# Interface substitutions in a nanobody designed against chorismate mutase

The target was a Burkholderiales chorismate mutase, possibly one domain of a larger protein. The binding site lay mainly along its C-terminal helix and nearby loops.

Target sequence: MEDSELAALRIEIDKIDAHIVELLAQRFKITNQVGLLKAQKKLSVIDPEREARQAQRYAELANEFGMKPQVVQNLFRGIIDEVVSNHRVIAMQTAFQ

Starting nanobody: QVQLQESGGGLVQAGGSLRLSCAASGTILKIDVFGWYRQAPGKERELVAGITSSGFTVYADSVKSRFTISRDNAKNTVYLQMNSLKPEDTAVYYCAAILSRGSDELYWGQGTQVTVSS

The two are predicted to dock like this:
């Protein structure tokens, strides 16, 4: 039988995880719309100036919520890498149109 | 330097199925995106399907529900399962790839002919 105090904490973690996944899904829906717009306007998938501003914003958010900036930036790196991959495949739809 | 080699094309009757394969070789770090394109005589090359290394897919409206793209990351190979084939699917089918690092440049295979007879 799992310790009741530990079980309660794991339930709270599971609730938080569900909210994180929900917000990520919402973010990917919006970034997919960005990907389609960039493909239609023949803009580059990678935008270094935007990425630099995002990295600064993530560090600011980390400080605001009492997290280490590098931890937040590393987590978002994984998210942004997935977004770039999605944008690349979306861009294939317009490469020869 | 990446080389793409398609296989699995041929002649098939309408309503039939074919499975295309494309193997990537050469000095490969990682392939981010595979795609299948097709070009019929007198037509522009069009995307059929694309897939990321994590399995996110896109399909042309004309092939949605009939074609399935998949990949084997360990083998650097992409597949196209084509079901319920129609004469209008007749084309040369090309494998395409984008590497994980560097430019968004597409690398192309030589193409494989798919002919669907009525």
């Amino acid at each position: 039988m799992e310790d009741s105090e530990l079980a309660a904490l794991r339930i709270e973690i599971d609730k938080i995880d569900a909210h994180i996944v929900e917000l990520l899904a919402q973010r990917f829906k919006i970034t997919n719309q960005v990907g389609l717009l960039k493909a239609q306007k023949k803009l580059s998938v990678i935008d270094p100036e935007r990425e630099a501003r995002q990295a600064q914003r993530y560090a600011e958010l980390a400080n605001e919520f009492g997290m280490k900036p590098q931890v937040v930036q590393n987590l978002f790196r994984g998210i942004i890498d997935e977004v770039v991959s999605n944008h690349r495949v979306i861009a294939m739809q317009t490469a020869f149109q | 330097q990446v080389q793409l080699q398609e296989s699995g094309g041929g002649l098939v009757q309408a309503g039939g199925s074919l499975r295309l394969s494309c193997a990537a070789s050469g000095t490969i770090l990682k392939i981010d995106v595979f795609g299948w394109y097709r070009q019929a005589p007198g037509k522009e090359r069009e995307l059929v399907a694309g897939i990321t290394s994590s399995g996110f897919t896109v399909y042309a409206d004309s092939v949605k529900s009939r074609f399935t793209i998949s990949r084997d990351n360990a083998k650097n190979t992409v597949y196209l399962q084509m079901n319920s084939l129609k004469p209008e699917d007749t084309a040369v089918y090309y494998c395409a790839a984008i590497l994980s690092r560097g430019s968004d440049e597409l690398y192309w295979g030589q193409g494989t002919q798919v002919t669907v007879s009525s």

No experiments were used; structures and binding effects alike were computational predictions. Numbering ran sequentially along each chain rather than by antibody convention.

Initially, binder V33, T52, F56 and V58 surrounded target V89, while binder V33, Y37, L47 and I98 covered target M92. Binder D32 and D104 formed salt bridges with target R88. Each variant was built on, and compared with, the best design so far, termed the template.

## 1. T52N, S100T

Modeling suggested that, upon T52N and S100T, the binder gained considerable affinity. In CDR2, N52 kept threonine's packing against target S85 and V89 and added hydrogen bonds to target S85 and N86. Binder T100 made no stable contact, so the longer-reaching amide was the likelier contributor, although it was not tested alone. This variant became the template.

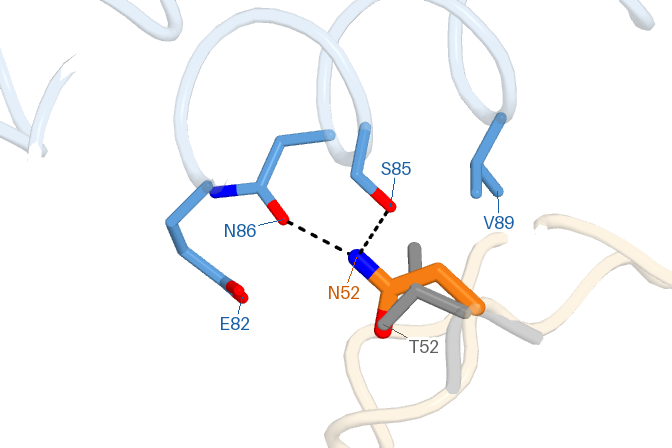
T52N is shown with the old side chain in gray, the new in orange, and target E82, S85, N86 and V89 in blue. Only one of the repeated predictions is pictured each time, with dashes for its possible hydrogen bonds; a bond that most other predictions lack is treated as absent in the text.

## 2. F34M, R101Q, D104E

Relative to the template, F34M/R101Q/D104E gave stronger predicted binding. Binder position 104 exchanged its salt bridge with target R88 for packing and hydrogen bonds along target S44, V45 and I46, plausibly through glutamate's extra length. Binder M34 and Q101 made little contact, but the individual contributions were unresolved. All three substitutions were carried forward.

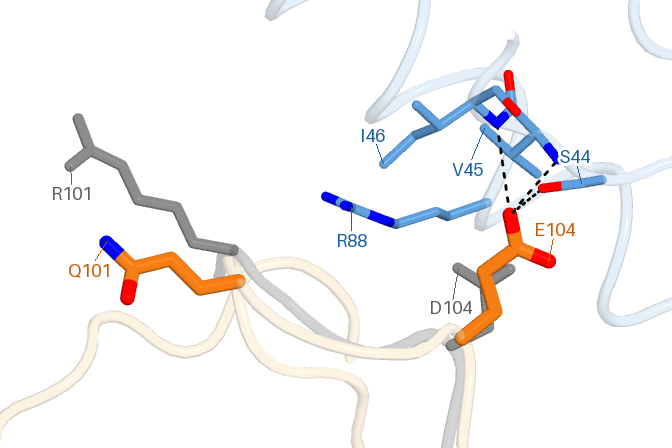
D104E and R101Q are shown with target S44, V45, I46 and R88.

## 3. T100K, E104D

For the T100K/E104D variant, predicted affinity held roughly steady. Binder K100 gained a backbone hydrogen bond with target R88, while D104 lost glutamate's hydrogen bonds and only rested against target V45. Either the changes offset each other or those bonds mattered little. The template was retained.

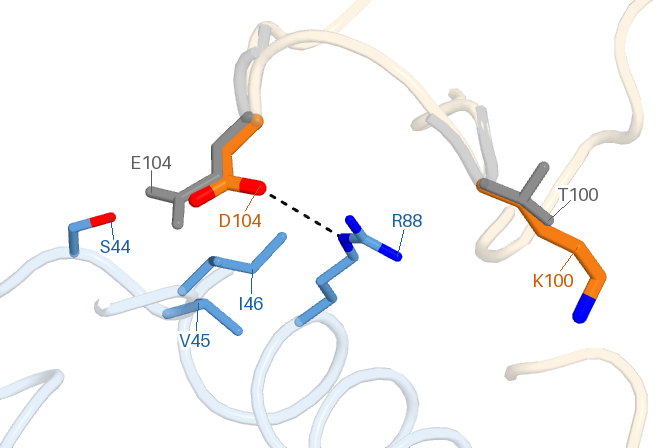
E104D and T100K appear alongside target S44, V45, I46 and R88.

## 4. N52S, T100K, E104D

The N52S/T100K/E104D mutant showed diminished binding in the model. It differed from variant 3 only by N52S, which implicated that substitution. Serine was apparently too short to maintain asparagine's hydrogen bonds to target S85 and N86 or its packing against target V89.

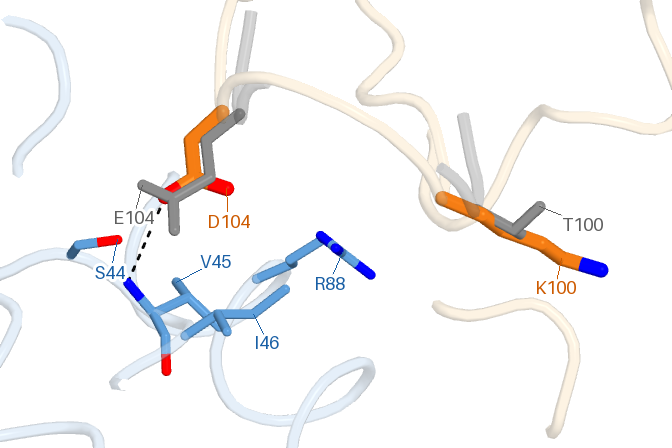
E104D and T100K are drawn with target S44, V45, I46 and R88.

## 5. M34W, V58Y, E104F

With M34W, V58Y and E104F installed, the nanobody was predicted to be a far inferior binder. Binder Y58 lost valine's contacts with target V89 and I90, and nearby binder F56 lost target N32 and I90, suggesting crowding by the larger ring. Binder F104 gave up the loop hydrogen bonds for contact with target A91, while binder W34 remained peripheral.

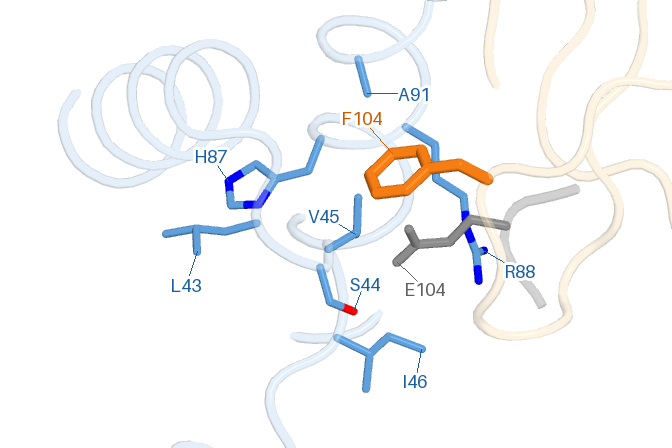
E104F is shown with target S44, V45, I46 and A91.

## 6. G50T, F56H

G50T/F56H was flagged as probably binding far more loosely than the template. Binder F56 had lain against target N32, N86, V89 and I90, while binder G50 had grazed target V89 and M92. The variant could not be placed reliably, so its contacts were unknown. Added bulk at 50 or a more polar ring at 56 may have been responsible.

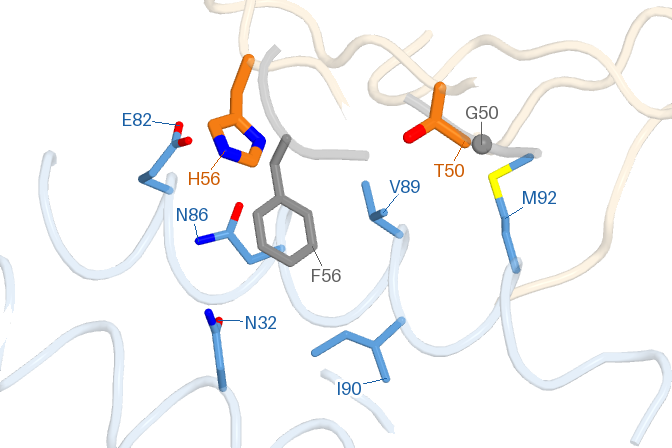
F56H and G50T appear with target N32, N86, V89, I90 and M92.

## 7. S54H, V58M

Modeling indicated that S54H and V58M together cost the binder affinity. Binder H54 still hydrogen-bonded to target E82, and binder M58 kept valine's partners, target V89, I90 and Q93. Only the contact between binder F56 and target N32 disappeared, so the contacts did not clearly explain the decline.

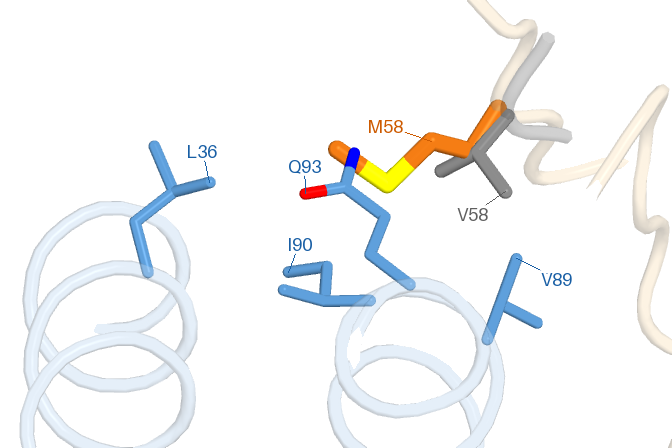
V58M is drawn with target L36, V89, I90 and Q93.

## 8. G50S, F56L, L106M

Against the template, G50S/F56L/L106M gave far weaker computed binding. No dependable binding geometry emerged. Leucine may have covered the helix less well than the flat ring of binder F56, and even serine may have been too large at 50. Binder L106 had made only marginal contact with target A95.

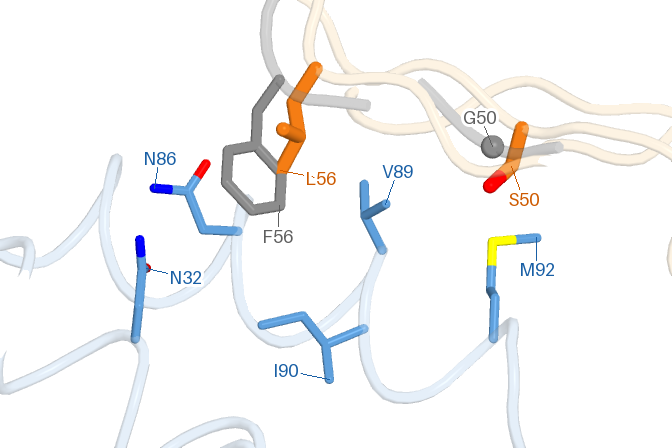
F56L and G50S are shown with target N32, N86, V89, I90 and M92.

## 9. G50D, F56Y

For the G50D/F56Y variant, predicted affinity declined sharply. The binder's placement was uncertain. Aspartate would have brought a charge near hydrophobic target V89 and M92, a plausible penalty, although the added hydroxyl at binder position 56 could also have contributed.

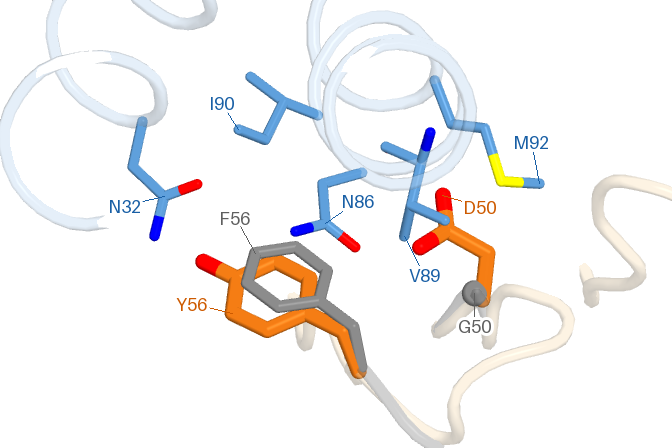
F56Y and G50D are superimposed on the template's pose, with target N32, N86, V89, I90 and M92.

## 10. M34F, N52T, E104D

The M34F/N52T/E104D mutant showed greatly diminished predicted binding. These reversions removed the hydrogen bonds from binder position 52 to target S85 and N86, and from binder position 104 to the target loop. Binder Y37 also lost a hydrogen bond to the backbone of target M92. The result fitted the preference for N52 in variant 4 without isolating it.

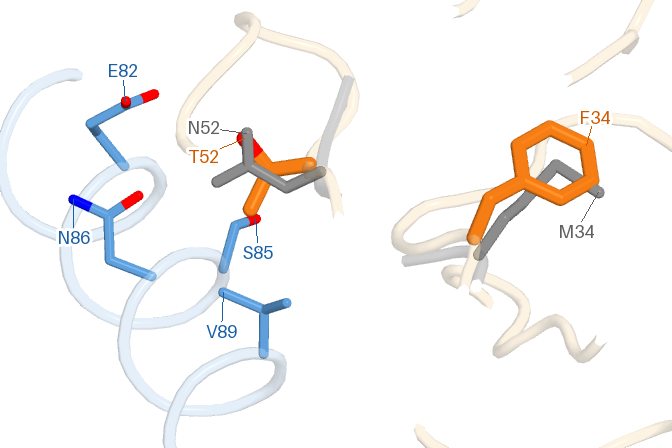
N52T and M34F appear with target E82, S85, N86 and V89.

## 11. D32G, G35K, F56Y

With D32G, G35K and F56Y installed, the design was expected to bind far less well. The model yielded no trustworthy arrangement. D32G removed a carboxylate that had engaged target S85 and R88, and G35K introduced a long, charged side chain near target M92. Either could have been harmful, as could F56Y.

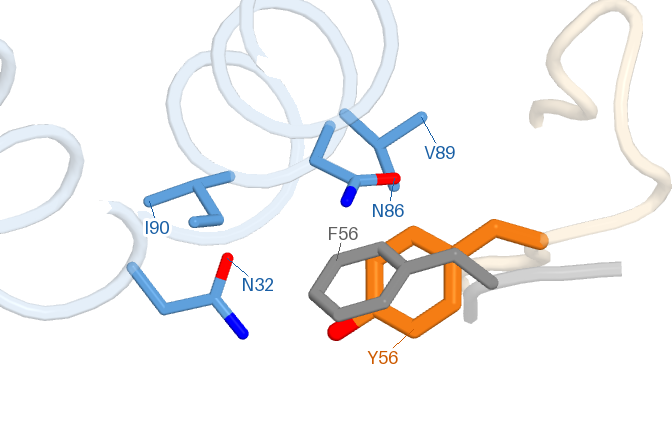
F56Y is shown with target N32, N86, V89 and I90.

## 12. G50K, N52T, T100D

G50K/N52T/T100D was predicted to bind much more loosely than the template. Its contacts could not be assigned with confidence. Lysine may have crowded target V89 and M92, N52T removed the hydrogen-bonding amide, and T100D added charge at the periphery. Keeping binder F56 was not enough to preserve the modeled fit.

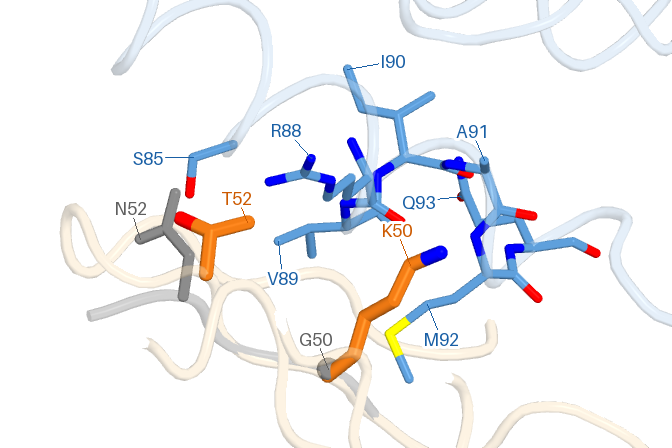
N52T and G50K are overlaid on the template's pose, with target S85, V89, M92 and Q93.

## 13. V33I, M34L, V58T

Modeling suggested that, upon V33I, M34L and V58T, the binder lost affinity. Binder I33 kept valine's partners, and L34 made no stable contact. Binder T58 gained a hydrogen bond to target Q93 but lost target I90, possibly a poor exchange on a hydrophobic patch. Contacts also shifted elsewhere, leaving the cause uncertain.

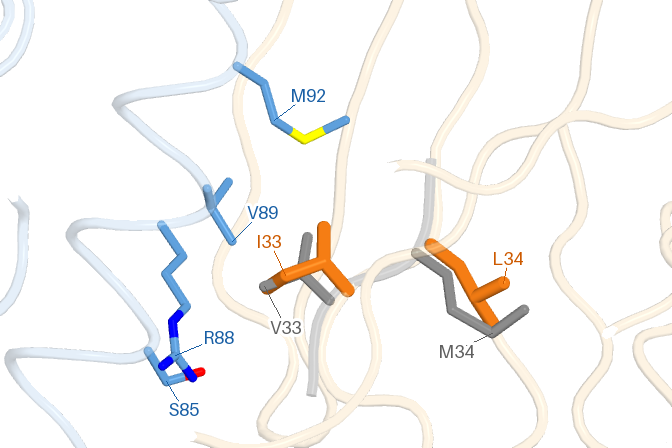
V33I and M34L are drawn with target S85, R88, V89 and M92.

## 14. T100L, E104D

Compared with the template, T100L/E104D gave roughly equivalent predicted binding. Binder L100 remained peripheral, while D104 traded the loop hydrogen bonds for a salt bridge with target R88. Together with variant 3, this suggested that position 100 was permissive and that either acid suited 104. The template was unchanged.

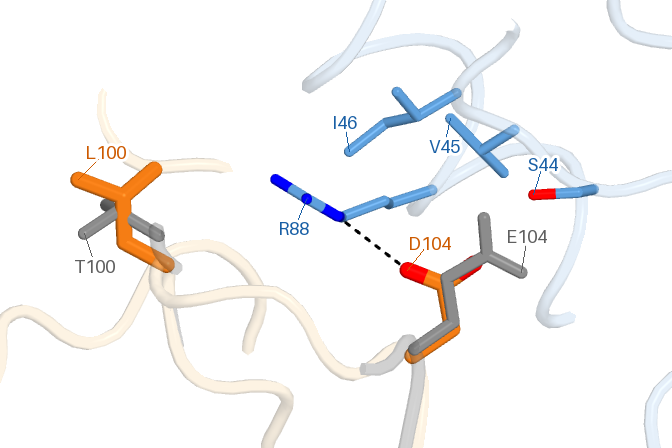
E104D and T100L appear with target S44, V45, I46 and R88.

## 15. Y59V, L99K, L106F

For the Y59V/L99K/L106F variant, predicted affinity improved. Binder F106 settled against target A95, which leucine had scarcely reached, while binder V59 and K99 made no stable target contacts. The added ring may have helped, although no substitution was isolated. The gain came despite binder D32 and V33 losing their contacts with target R88. This variant became the template.

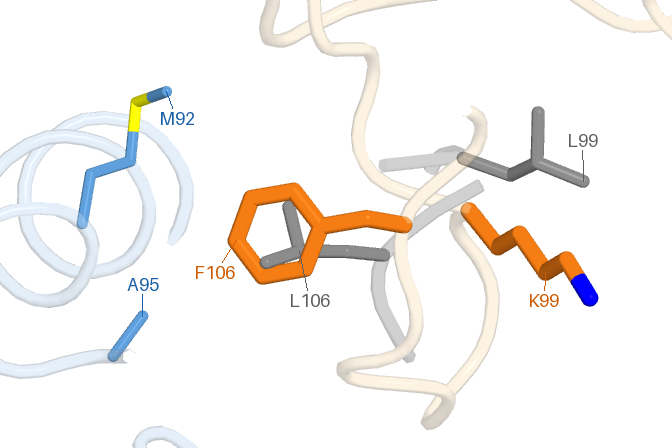
L106F and L99K are shown with target M92 and A95.

## 16. M34A, G35I, S54R

The M34A/G35I/S54R mutant showed severely diminished binding in the model. No reliable complex was obtained. Arginine could in principle have paired with target E82, but its size, the added bulk at binder position 35 near target M92, or lost internal packing at 34 may have disturbed the fit.

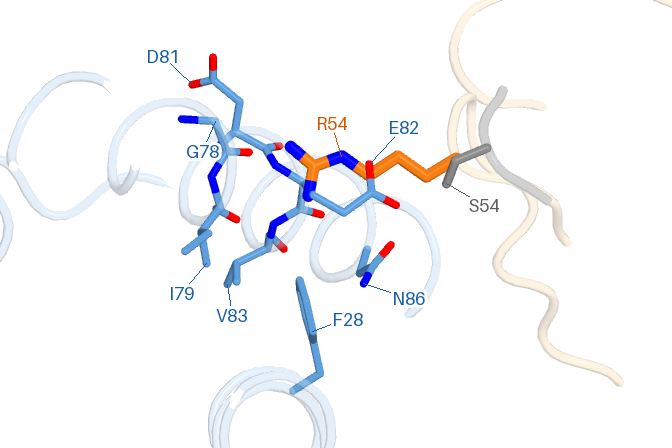
S54R is superimposed on the template's pose, with target D81, E82 and N86.

## Final design and interface preferences

Variant 15 was the best overall, with predicted binding far stronger than that of the starting nanobody. It carried F34M, T52N, Y59V, L99K, S100T, R101Q, D104E and L106F.

Final sequence: QVQLQESGGGLVQAGGSLRLSCAASGTILKIDVMGWYRQAPGKERELVAGINSSGFTVVADSVKSRFTISRDNAKNTVYLQMNSLKPEDTAVYYCAAIKTQGSEEFYWGQGTQVTVSS

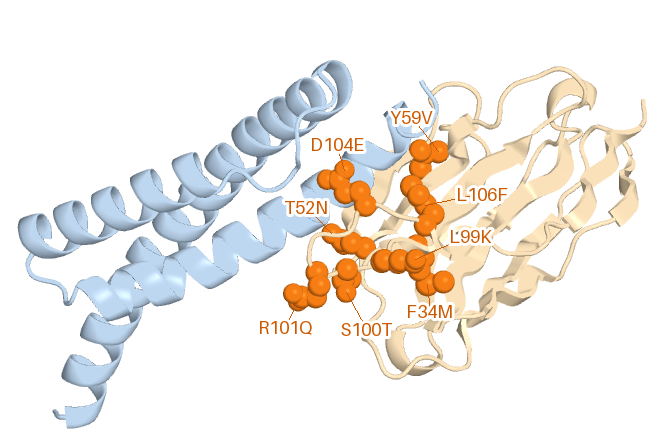
The final complex is shown with the target in pale blue, the binder in pale orange, and side chains differing from the start as orange spheres.

The predictions favored a CDR2 that matched both the polar and hydrophobic parts of the target helix. The best-supported choice was asparagine at binder position 52, hydrogen-bonding to target S85 and N86. Binder D32 and S54 added hydrogen bonds to target S85 and E82, respectively, while an aromatic F56 and a compact, nonpolar V58 covered target V89 and I90. Farther along, binder Y37, L47 and I98 enclosed target M92, binder F106 met target A95, and binder Y37, R45 and W108 surrounded target F96. Of this last group, only position 106 was varied.

The models tolerated several side chains at binder position 100 and either acid at 104. They disfavored variants that shortened N52, enlarged V58 or made it polar, replaced F56, or added a side chain at G35 or G50. Except for N52S, these cautions rested on combined substitutions, so individual effects remained inferences.